# Side-chain swaps at a nanobody interface with a BlaI/MecI/CopY family regulator

The starting design is a 125-residue nanobody (VHH) that sits across the strands and adjoining loops of its target, a BlaI/MecI/CopY family transcriptional regulator from a Spirochaetota bacterium. All structures and effects on binding described here are computed, not measured.

Target sequence: MSRKLLNDLSKRERQIMNIVYRMRNASAKEIQEKIPDPPGYSTIRKLLNILENKGFLKHIKIGLKYIYSPTISRKKAMRSALRQLLETYFDNSIEDAVSALIELKSGDLSDREFNNLISHIEKTRESEEL

Starting nanobody: QVQLVESGGGSVQAGGSLRLSCAASGKIYDDALFGWFRQAPGKEREGVAALYPYPISPYYADSVKGRFTVSLDNAKNTVYLQMNSLKPEDTALYYCAAFEVGDEDEDGLELEEYWGQGTQVTVSA

Predicted structure:
């Protein structure tokens, strides 16, 4: 229940969470430096307090600085985002989603990346056939 | 799951140096923030330094900046705190800590804290 998460965040709250997930942890100043069209520092601190009260962030204090980290793992957040993407645009079709990703990256995949993807797919199939 | 073991504490005179070590068991470096904390008698525990390994991003309290350096040896799963130009005010019990998000699917609030036992640092005038 406490995991009804990124769907209900405001635009600014979501921007902050994306920054913290990308950086793994961040101070308020680091967040202000990376957020597009940055609001003032006091506004960043208020948003961080809101996110902490909502249970999305925790901090540690080093000297006088707060260093924020997400409370939900990057892996779990990634799975939730992928599930929502599949449901919203692909009717939960993994084949359609993978096809779209391959088309999006056409020409950008190296031979190594392609071979790695094929190998991962084959290993997954073999595990399921046990 | 993760265990932290500090070593390297001791007594030195002001101006001296010590190097604290924090050995971590288990696989922790992908997602964890490491921190060094200290507590002097009668005072609150305070964060002194922290390090995120990838990309390496160190944080320091102003009171130790320029004197203390946090670093990581991936091959040994060990975080260090090099303490130079020590002052009597640095006398404290020093703790290593790790903060990571666990993989529990059921909870949603999964930030895990791991703490060492502490190692004493005493700096004589």

Residues are numbered sequentially along each chain, not by an antibody scheme. Binder Leu33 (CDR1) and Phe99 (CDR3) meet at target Ile60, while in CDR2, Ala50 rests on target Ile62 and Tyr59 on target Ile67. Around this nonpolar patch, hydrogen bonds join binder Tyr52 to target Arg24, Tyr59 to target Glu30, and the backbones of framework Gly47 and target Gly63. CDR3 also places Val101 against target Ile72 and Ser73 and pairs Asp103 with target Lys75.

Each round applies one or more swaps to the reference, the best nanobody so far, and is judged against it.

## The isoleucine patch and its borders

Round 1 tests Phe99→Ala, and predicted binding is greatly reduced. The phenyl ring lies against target Ile60 in the reference, whereas the variant cannot be placed reliably on the target. A methyl group probably leaves too much of this hydrophobic surface uncovered, and Phe99 stays.

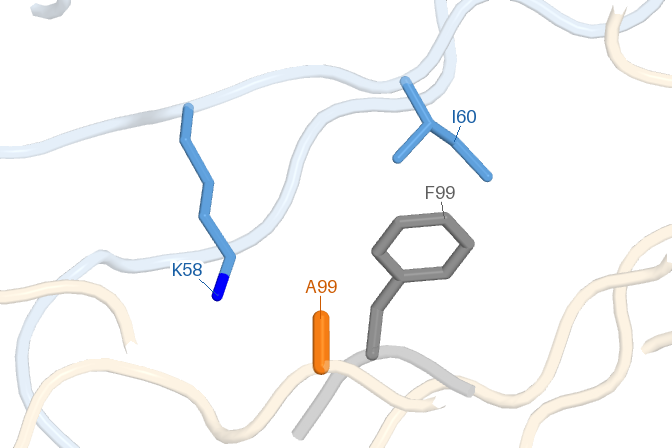
Phe99→Ala near target Lys58 and Ile60, with the old side chain in gray, the new one in orange and target residues in blue. Only one of the repeated predictions is pictured each time, with dashes for its possible hydrogen bonds; the text follows the consensus of the predictions, so the two can differ.

In round 2, Ala50→Val/Tyr54→Gln/Val101→Ser also sharply reduces predicted binding and is discarded. Beforehand, Ala50 contacts target Ile62, Tyr54 grazes target Arg24, and Val101 covers target Ile72 and Ser73; afterward, no dependable pose emerges. Crowding at position 50 or lost nonpolar contact at 101 could be responsible, but the round does not separate them.

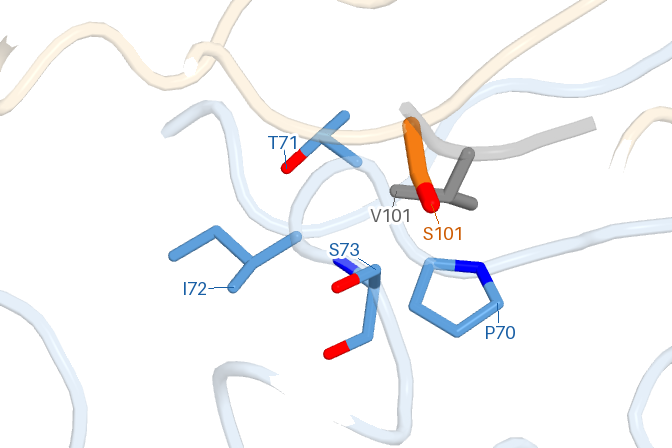
Val101→Ser beside target Pro70, Thr71, Ile72 and Ser73.

With Asp31→Ala/Asp103→Gln in round 3, predicted binding is strongly reduced, and the reference stands. The swaps remove a carboxylate near target Arg24 and another that forms the salt bridge to target Lys75. Weaker attraction to this basic surface is plausible, although the variant's placement is too uncertain to show new contacts.

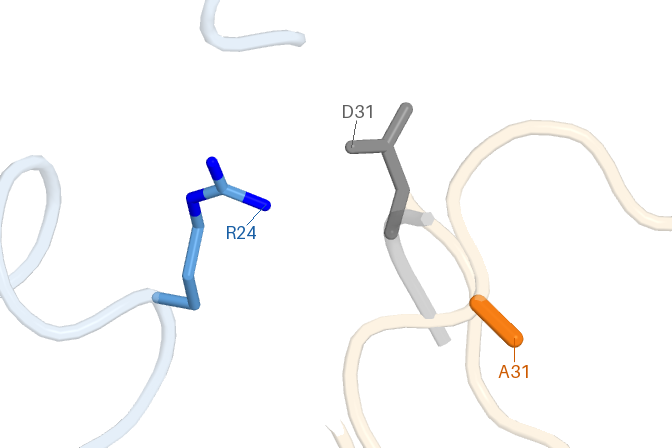
Asp31→Ala near target Arg24, with the variant laid onto the reference pose.

Round 4 introduces Asp31→Asn/Leu33→Tyr, leaving predicted binding essentially unchanged. Residue 31 trades a marginal contact with target Arg24 for one with Ser73. Tyr33 keeps leucine's contact with target Ile60 but meets Ser69 in place of Asn25, while binder Tyr52 shifts its packing from target Arg24 to Ile60 and Ile67. The patch seems to accommodate the larger ring without benefit, and neither swap is kept.

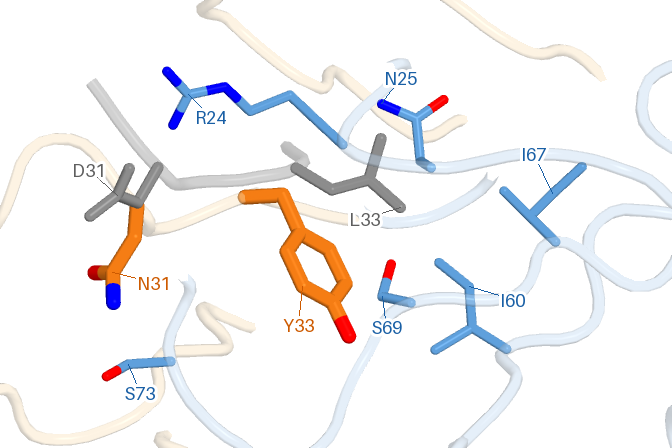
Leu33→Tyr/Asp31→Asn among target Arg24, Asn25, Ile60, Ile67, Ser69 and Ser73.

After Leu33→Gln/Asp103→His in round 5, predicted binding is about the same, so the reference holds. Gln33 still reaches target Ile60 but no longer Asn25. His103 rests on target Ser73 instead of bridging to Lys75, and binder Leu111 gains contact with target Thr71. Each aspartate changed in round 3 has now been replaced without net cost, so that loss may reflect their joint removal or the particular replacements.

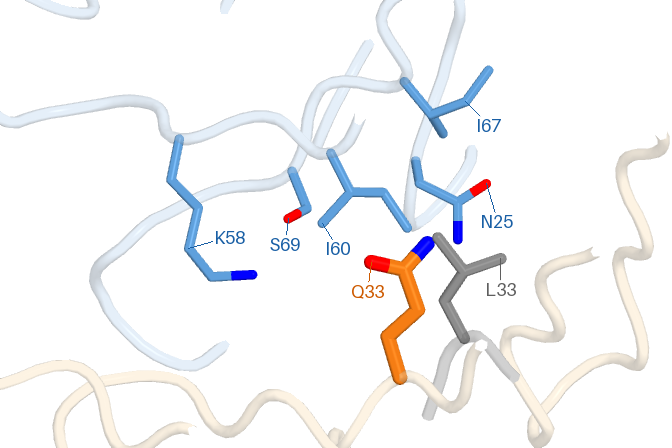
Leu33→Gln with target Asn25, Lys58, Ile60, Ile67 and Ser69.

## The outer edges of CDR3 and CDR1

Gly108→Asp, in round 6, makes no appreciable difference to predicted binding and is not retained. Neither residue holds a persistent contact with the target, so the added charge presumably finds no partner.

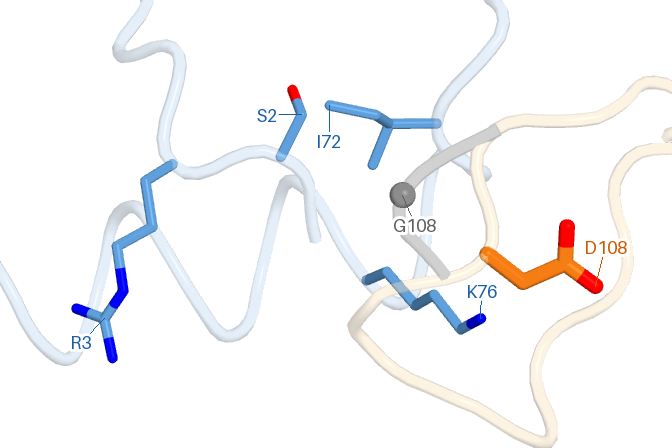
Gly108→Asp with target Ser2, Arg3, Ile72 and Lys76.

Round 7 combines Asp30→Asn/Gly102→Asn/Leu109→Pro, and predicted binding is improved. All three swaps enter the reference. The contacts do not explain the gain: positions 30 and 102 lose faint contacts with target Arg24 and Ser73, respectively, and proline, like leucine, only brushes target Thr71. Proline may help preorganize CDR3, but no single swap can be credited.

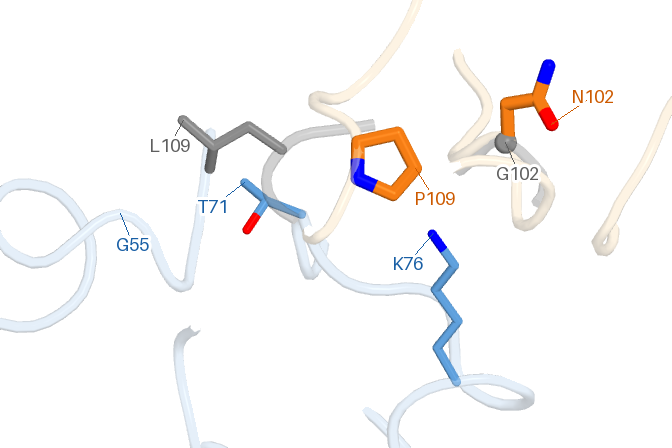
Leu109→Pro/Gly102→Asn with target Gly55, Thr71 and Lys76.

## The CDR2 face

In round 8, Tyr52→Ser improves predicted binding and is carried forward. Tyrosine hydrogen-bonds to target Arg24 and lies against both Arg24 and Asn25, whereas serine directs its hydrogen bond and packing to Asn25. Binder Leu33 gains contact with target Ile67, and Asp31 now leans on target Arg24 in place of a salt bridge. The short hydroxyl side chain appears to suit the asparagine and may let neighboring residues settle closer.

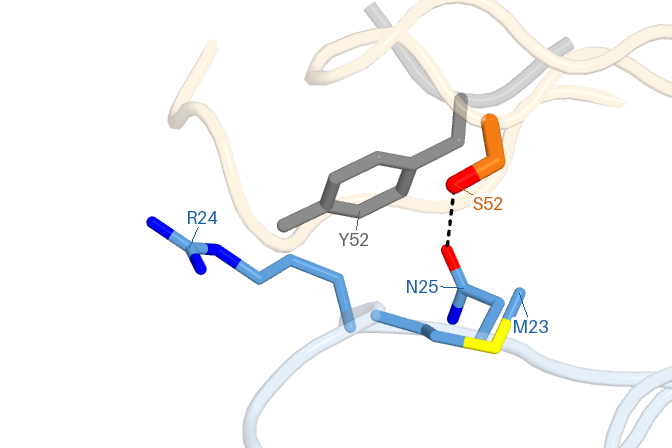
Tyr52→Ser beside target Met23, Arg24 and Asn25.

Round 9 tries Ala50→Trp, which reduces predicted binding severely. Alanine fits against target Ile62, but the tryptophan variant has no trustworthy pose. The indole is probably too large for the space between the proteins, and alanine remains.

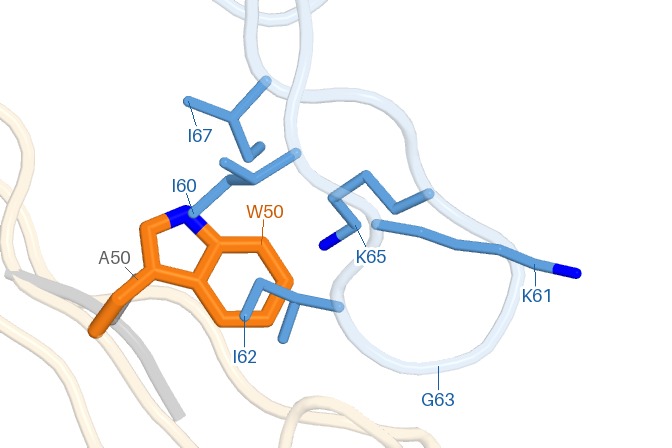
Ala50→Trp laid onto the reference pose, near target Ile60, Lys61, Ile62, Gly63, Lys65 and Ile67.

When Tyr54→Gln is made alone in round 10, predicted binding is effectively unchanged, and tyrosine stays. Either side chain only skims target Met23 and Arg24, though the backbone of binder Asp105 loses its hydrogen bond to target Lys76. This tolerance points toward the other swaps as the cause in round 2, with the caveat that the reference has since changed.

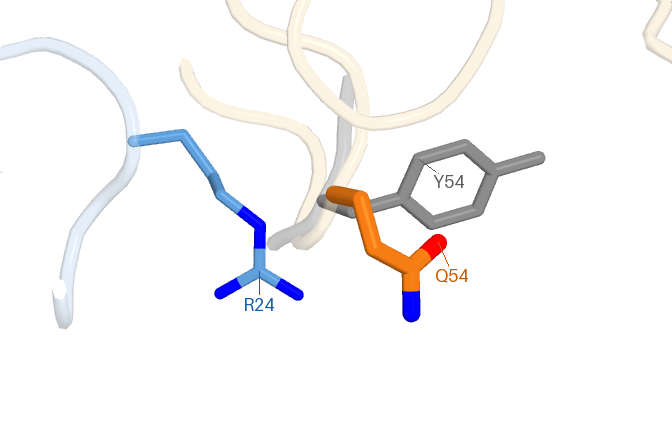
Tyr54→Gln beside target Arg24.

Round 11 pairs Ala50→Met/Tyr59→Thr; predicted binding is reduced, and both are dropped. Methionine reaches target Ile60 as well as Ile62. Threonine touches target Ile62 but gives up tyrosine's hydrogen bond to target Glu30 and its packing against Glu30 and Ile67. Although binder Phe37 gains target Ile60, Leu33 loses target Ile60 and Ile67, Ser52 loses its packing against target Asn25, and binder Lys65 approaches the like-charged target Lys65. Both added bulk at 50 and the missing phenol at 59 may contribute.

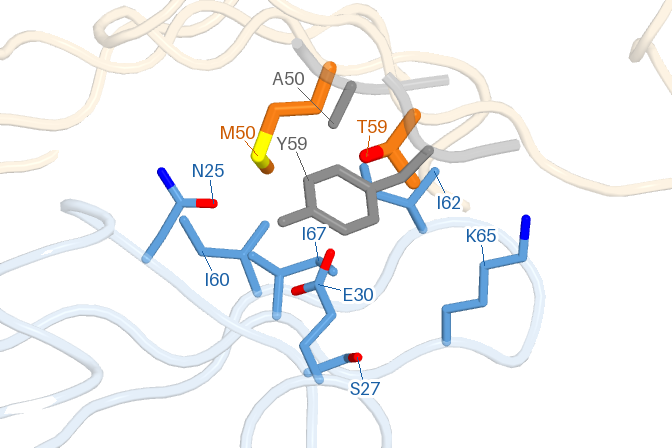
Tyr59→Thr/Ala50→Met among target Asn25, Glu30, Ile60, Ile62, Lys65 and Ile67.

## Around the target's Asn25 and Ser73 loops

With Tyr29→Ser/Val101→Pro in round 12, predicted binding is improved, and the variant becomes the reference. Position 29 has no lasting target contact before or after, and proline preserves valine's packing against target Ile72 and Ser73. Elsewhere, binder Asp31 regains its salt bridge to target Arg24, the Ala32 backbone bonds to target Asn25, and Phe37 meets target Ile60, while the Asp105 backbone releases target Lys76. An indirect effect on loop shape seems likely, from either swap or both.

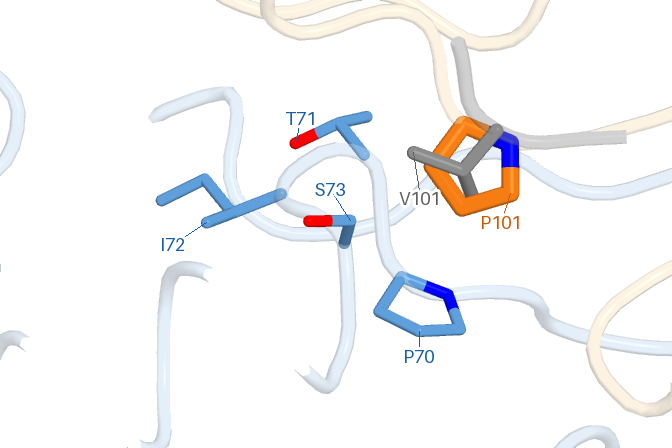
Val101→Pro beside target Pro70, Thr71, Ile72 and Ser73.

Asn30→Glu/Pro55→Ser, in round 13, leaves predicted binding much as it was and is not adopted. Like asparagine, the glutamate grazes target Arg24, adding only faint contacts with Arg74 and Lys75; position 55 stays out of steady contact. Binder Asp31 leaves its salt bridge for target Ser73 and the Arg74 backbone, while Ala32 loses its bond to target Asn25 and Leu33 its contact with target Ile67. These changes may roughly cancel.

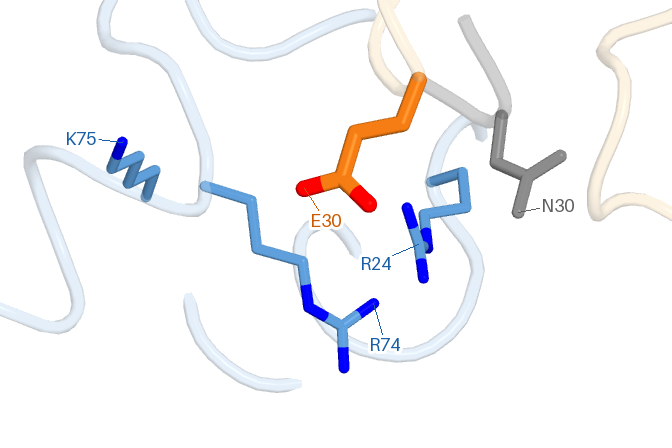
Asn30→Glu with target Arg24, Arg74 and Lys75.

Round 14 makes Tyr59→His/Asn102→Tyr/Asp107→Leu, which reduces predicted binding and is set aside. Histidine still bonds to target Asn25 and contacts Ile67, but no longer engages target Glu30. Residue 102 remains peripheral, and 107 makes no stable contact. Binder Asp31 gains a bond to the target Arg74 backbone, but Ala32, Leu33 and Phe37 lose their holds on target Asn25, Ile67 and Ile60, respectively. As in round 11, losing target Glu30 is a plausible cause, though neither round isolates it.

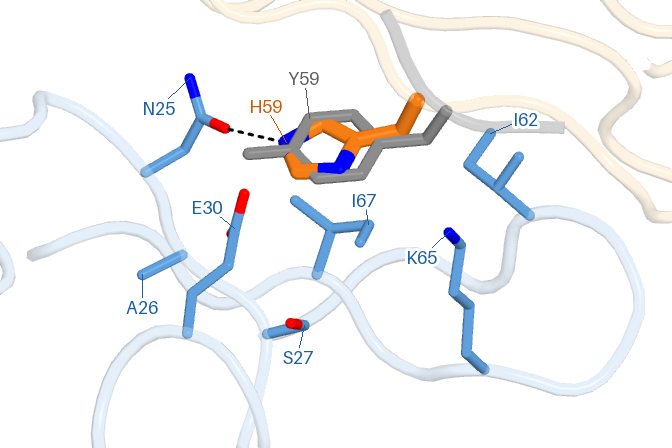
Tyr59→His among target Asn25, Ser27, Glu30, Ile62, Lys65 and Ile67.

## The rim near target Thr71 and Arg24

For Ala32→Val/Glu110→Val/Glu112→Asn in round 15, predicted binding is about unchanged, and the reference is retained. Residue 32 loses its backbone bond to target Asn25, as binder Asp31 gains a bond to the backbone of target Arg74. Position 110 still just reaches target Thr71, and 112 remains unengaged, suggesting that these glutamates contribute little.

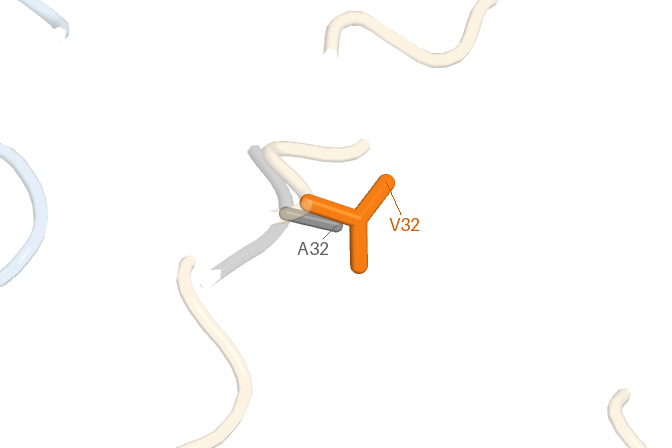
Ala32→Val, with no target residue close enough to be drawn.

Round 16 tests Asn102→Pro, with no clear change in predicted binding. Asparagine brushes target Thr71, whereas the proline backbone accepts a hydrogen bond from target Lys76. Neighboring binder Asp103 loses its hydrogen bonds to target Ser73 and its packing against Lys76. The loop apparently trades one attachment for another, and Asn102 stays.

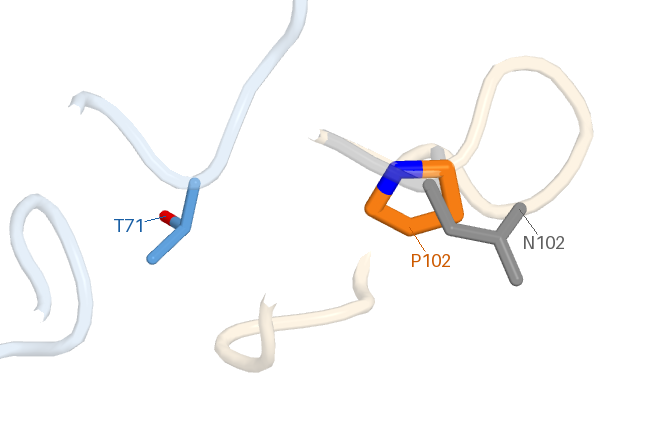
Asn102→Pro near target Thr71.

In round 17, Asn30→Glu alone leaves predicted binding level with the reference and is not kept. The faint contact with target Arg24 disappears. The backbone bond to target Asn25 passes from binder Ala32 to Asp31, packing against target Thr71 passes from binder Pro109 to Glu110, and Phe37 loses target Ile60. As in round 13, the added carboxylate forms no salt bridge, which may explain the lack of benefit.

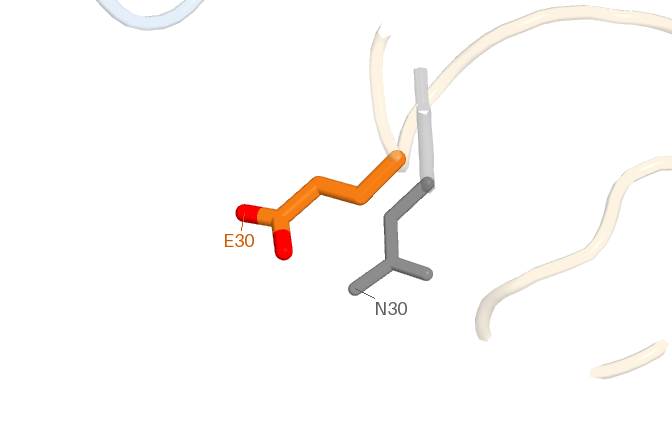
Asn30→Glu, with no target residue near enough to appear.

Round 18 applies Gly108→Glu/Glu110→Val, and predicted binding is practically unchanged. Position 108 still lacks a steady partner, and 110 remains at the edge of target Thr71. Binder Pro109 picks up target Lys4, while Ala32 loses its bond to target Asn25. Charge placement along this stretch seems to matter little, and neither swap is adopted.

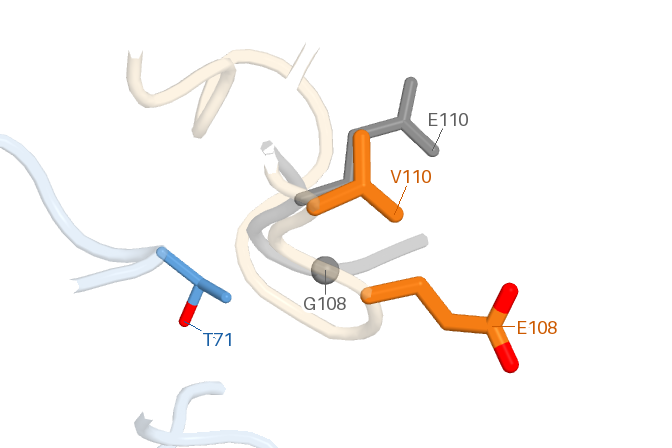
Glu110→Val/Gly108→Glu near target Thr71.

## The interface as a whole

The best design is the reference from round 12, which carries Tyr29→Ser/Asp30→Asn/Tyr52→Ser/Val101→Pro/Gly102→Asn/Leu109→Pro. Its predicted binding is greatly improved over the start, and its interface is modelled with moderate confidence.

Final nanobody: QVQLVESGGGSVQAGGSLRLSCAASGKISNDALFGWFRQAPGKEREGVAALSPYPISPYYADSVKGRFTVSLDNAKNTVYLQMNSLKPEDTALYYCAAFEPNDEDEDGPELEEYWGQGTQVTVSA

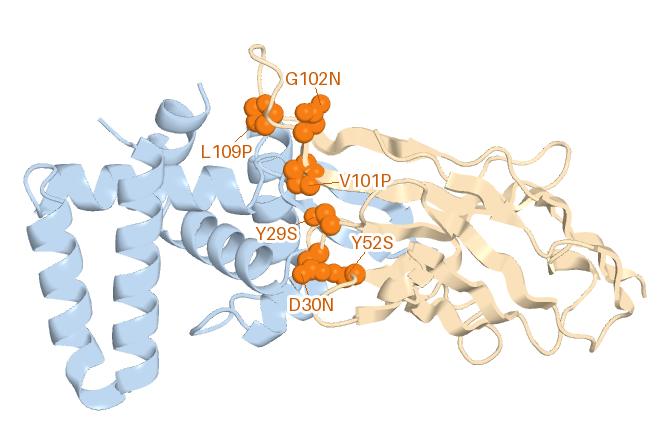
The final complex, with the target in pale blue, the binder in pale orange and side chains that differ from the start as orange spheres.

The predictions favor a binder that covers target Ile60, Ile62 and Ile67 with closely fitted side chains: a large hydrophobic one at 99, a small one at 50, and Leu33 and Phe37 alongside, although position 33 also accepts tyrosine or glutamine in the combinations tried. At the polar border, they favor serine at 52 for target Asn25 and, less directly, tyrosine at 59 to span target Ile67 and Glu30. Framework Gly47, Tyr60 and Asp62 add polar contacts with target Gly63 and Lys65.

Along target Thr71 to Ser73, the preferred CDR3 has prolines at 101 and 109, though each arrives with other swaps. Binder Asp31 pairs with target Arg24, and Asp103 bonds to target Ser73 and Lys76. The predictions argue against truncating Phe99 or placing bulk at 50 and, from combined swaps only, against replacing Tyr59, putting serine at 101, or removing Asp31 and Asp103 together. Extra acidic side chains at binder positions 30 and 108 bring no predicted gain, despite the basic residues on this face of the target.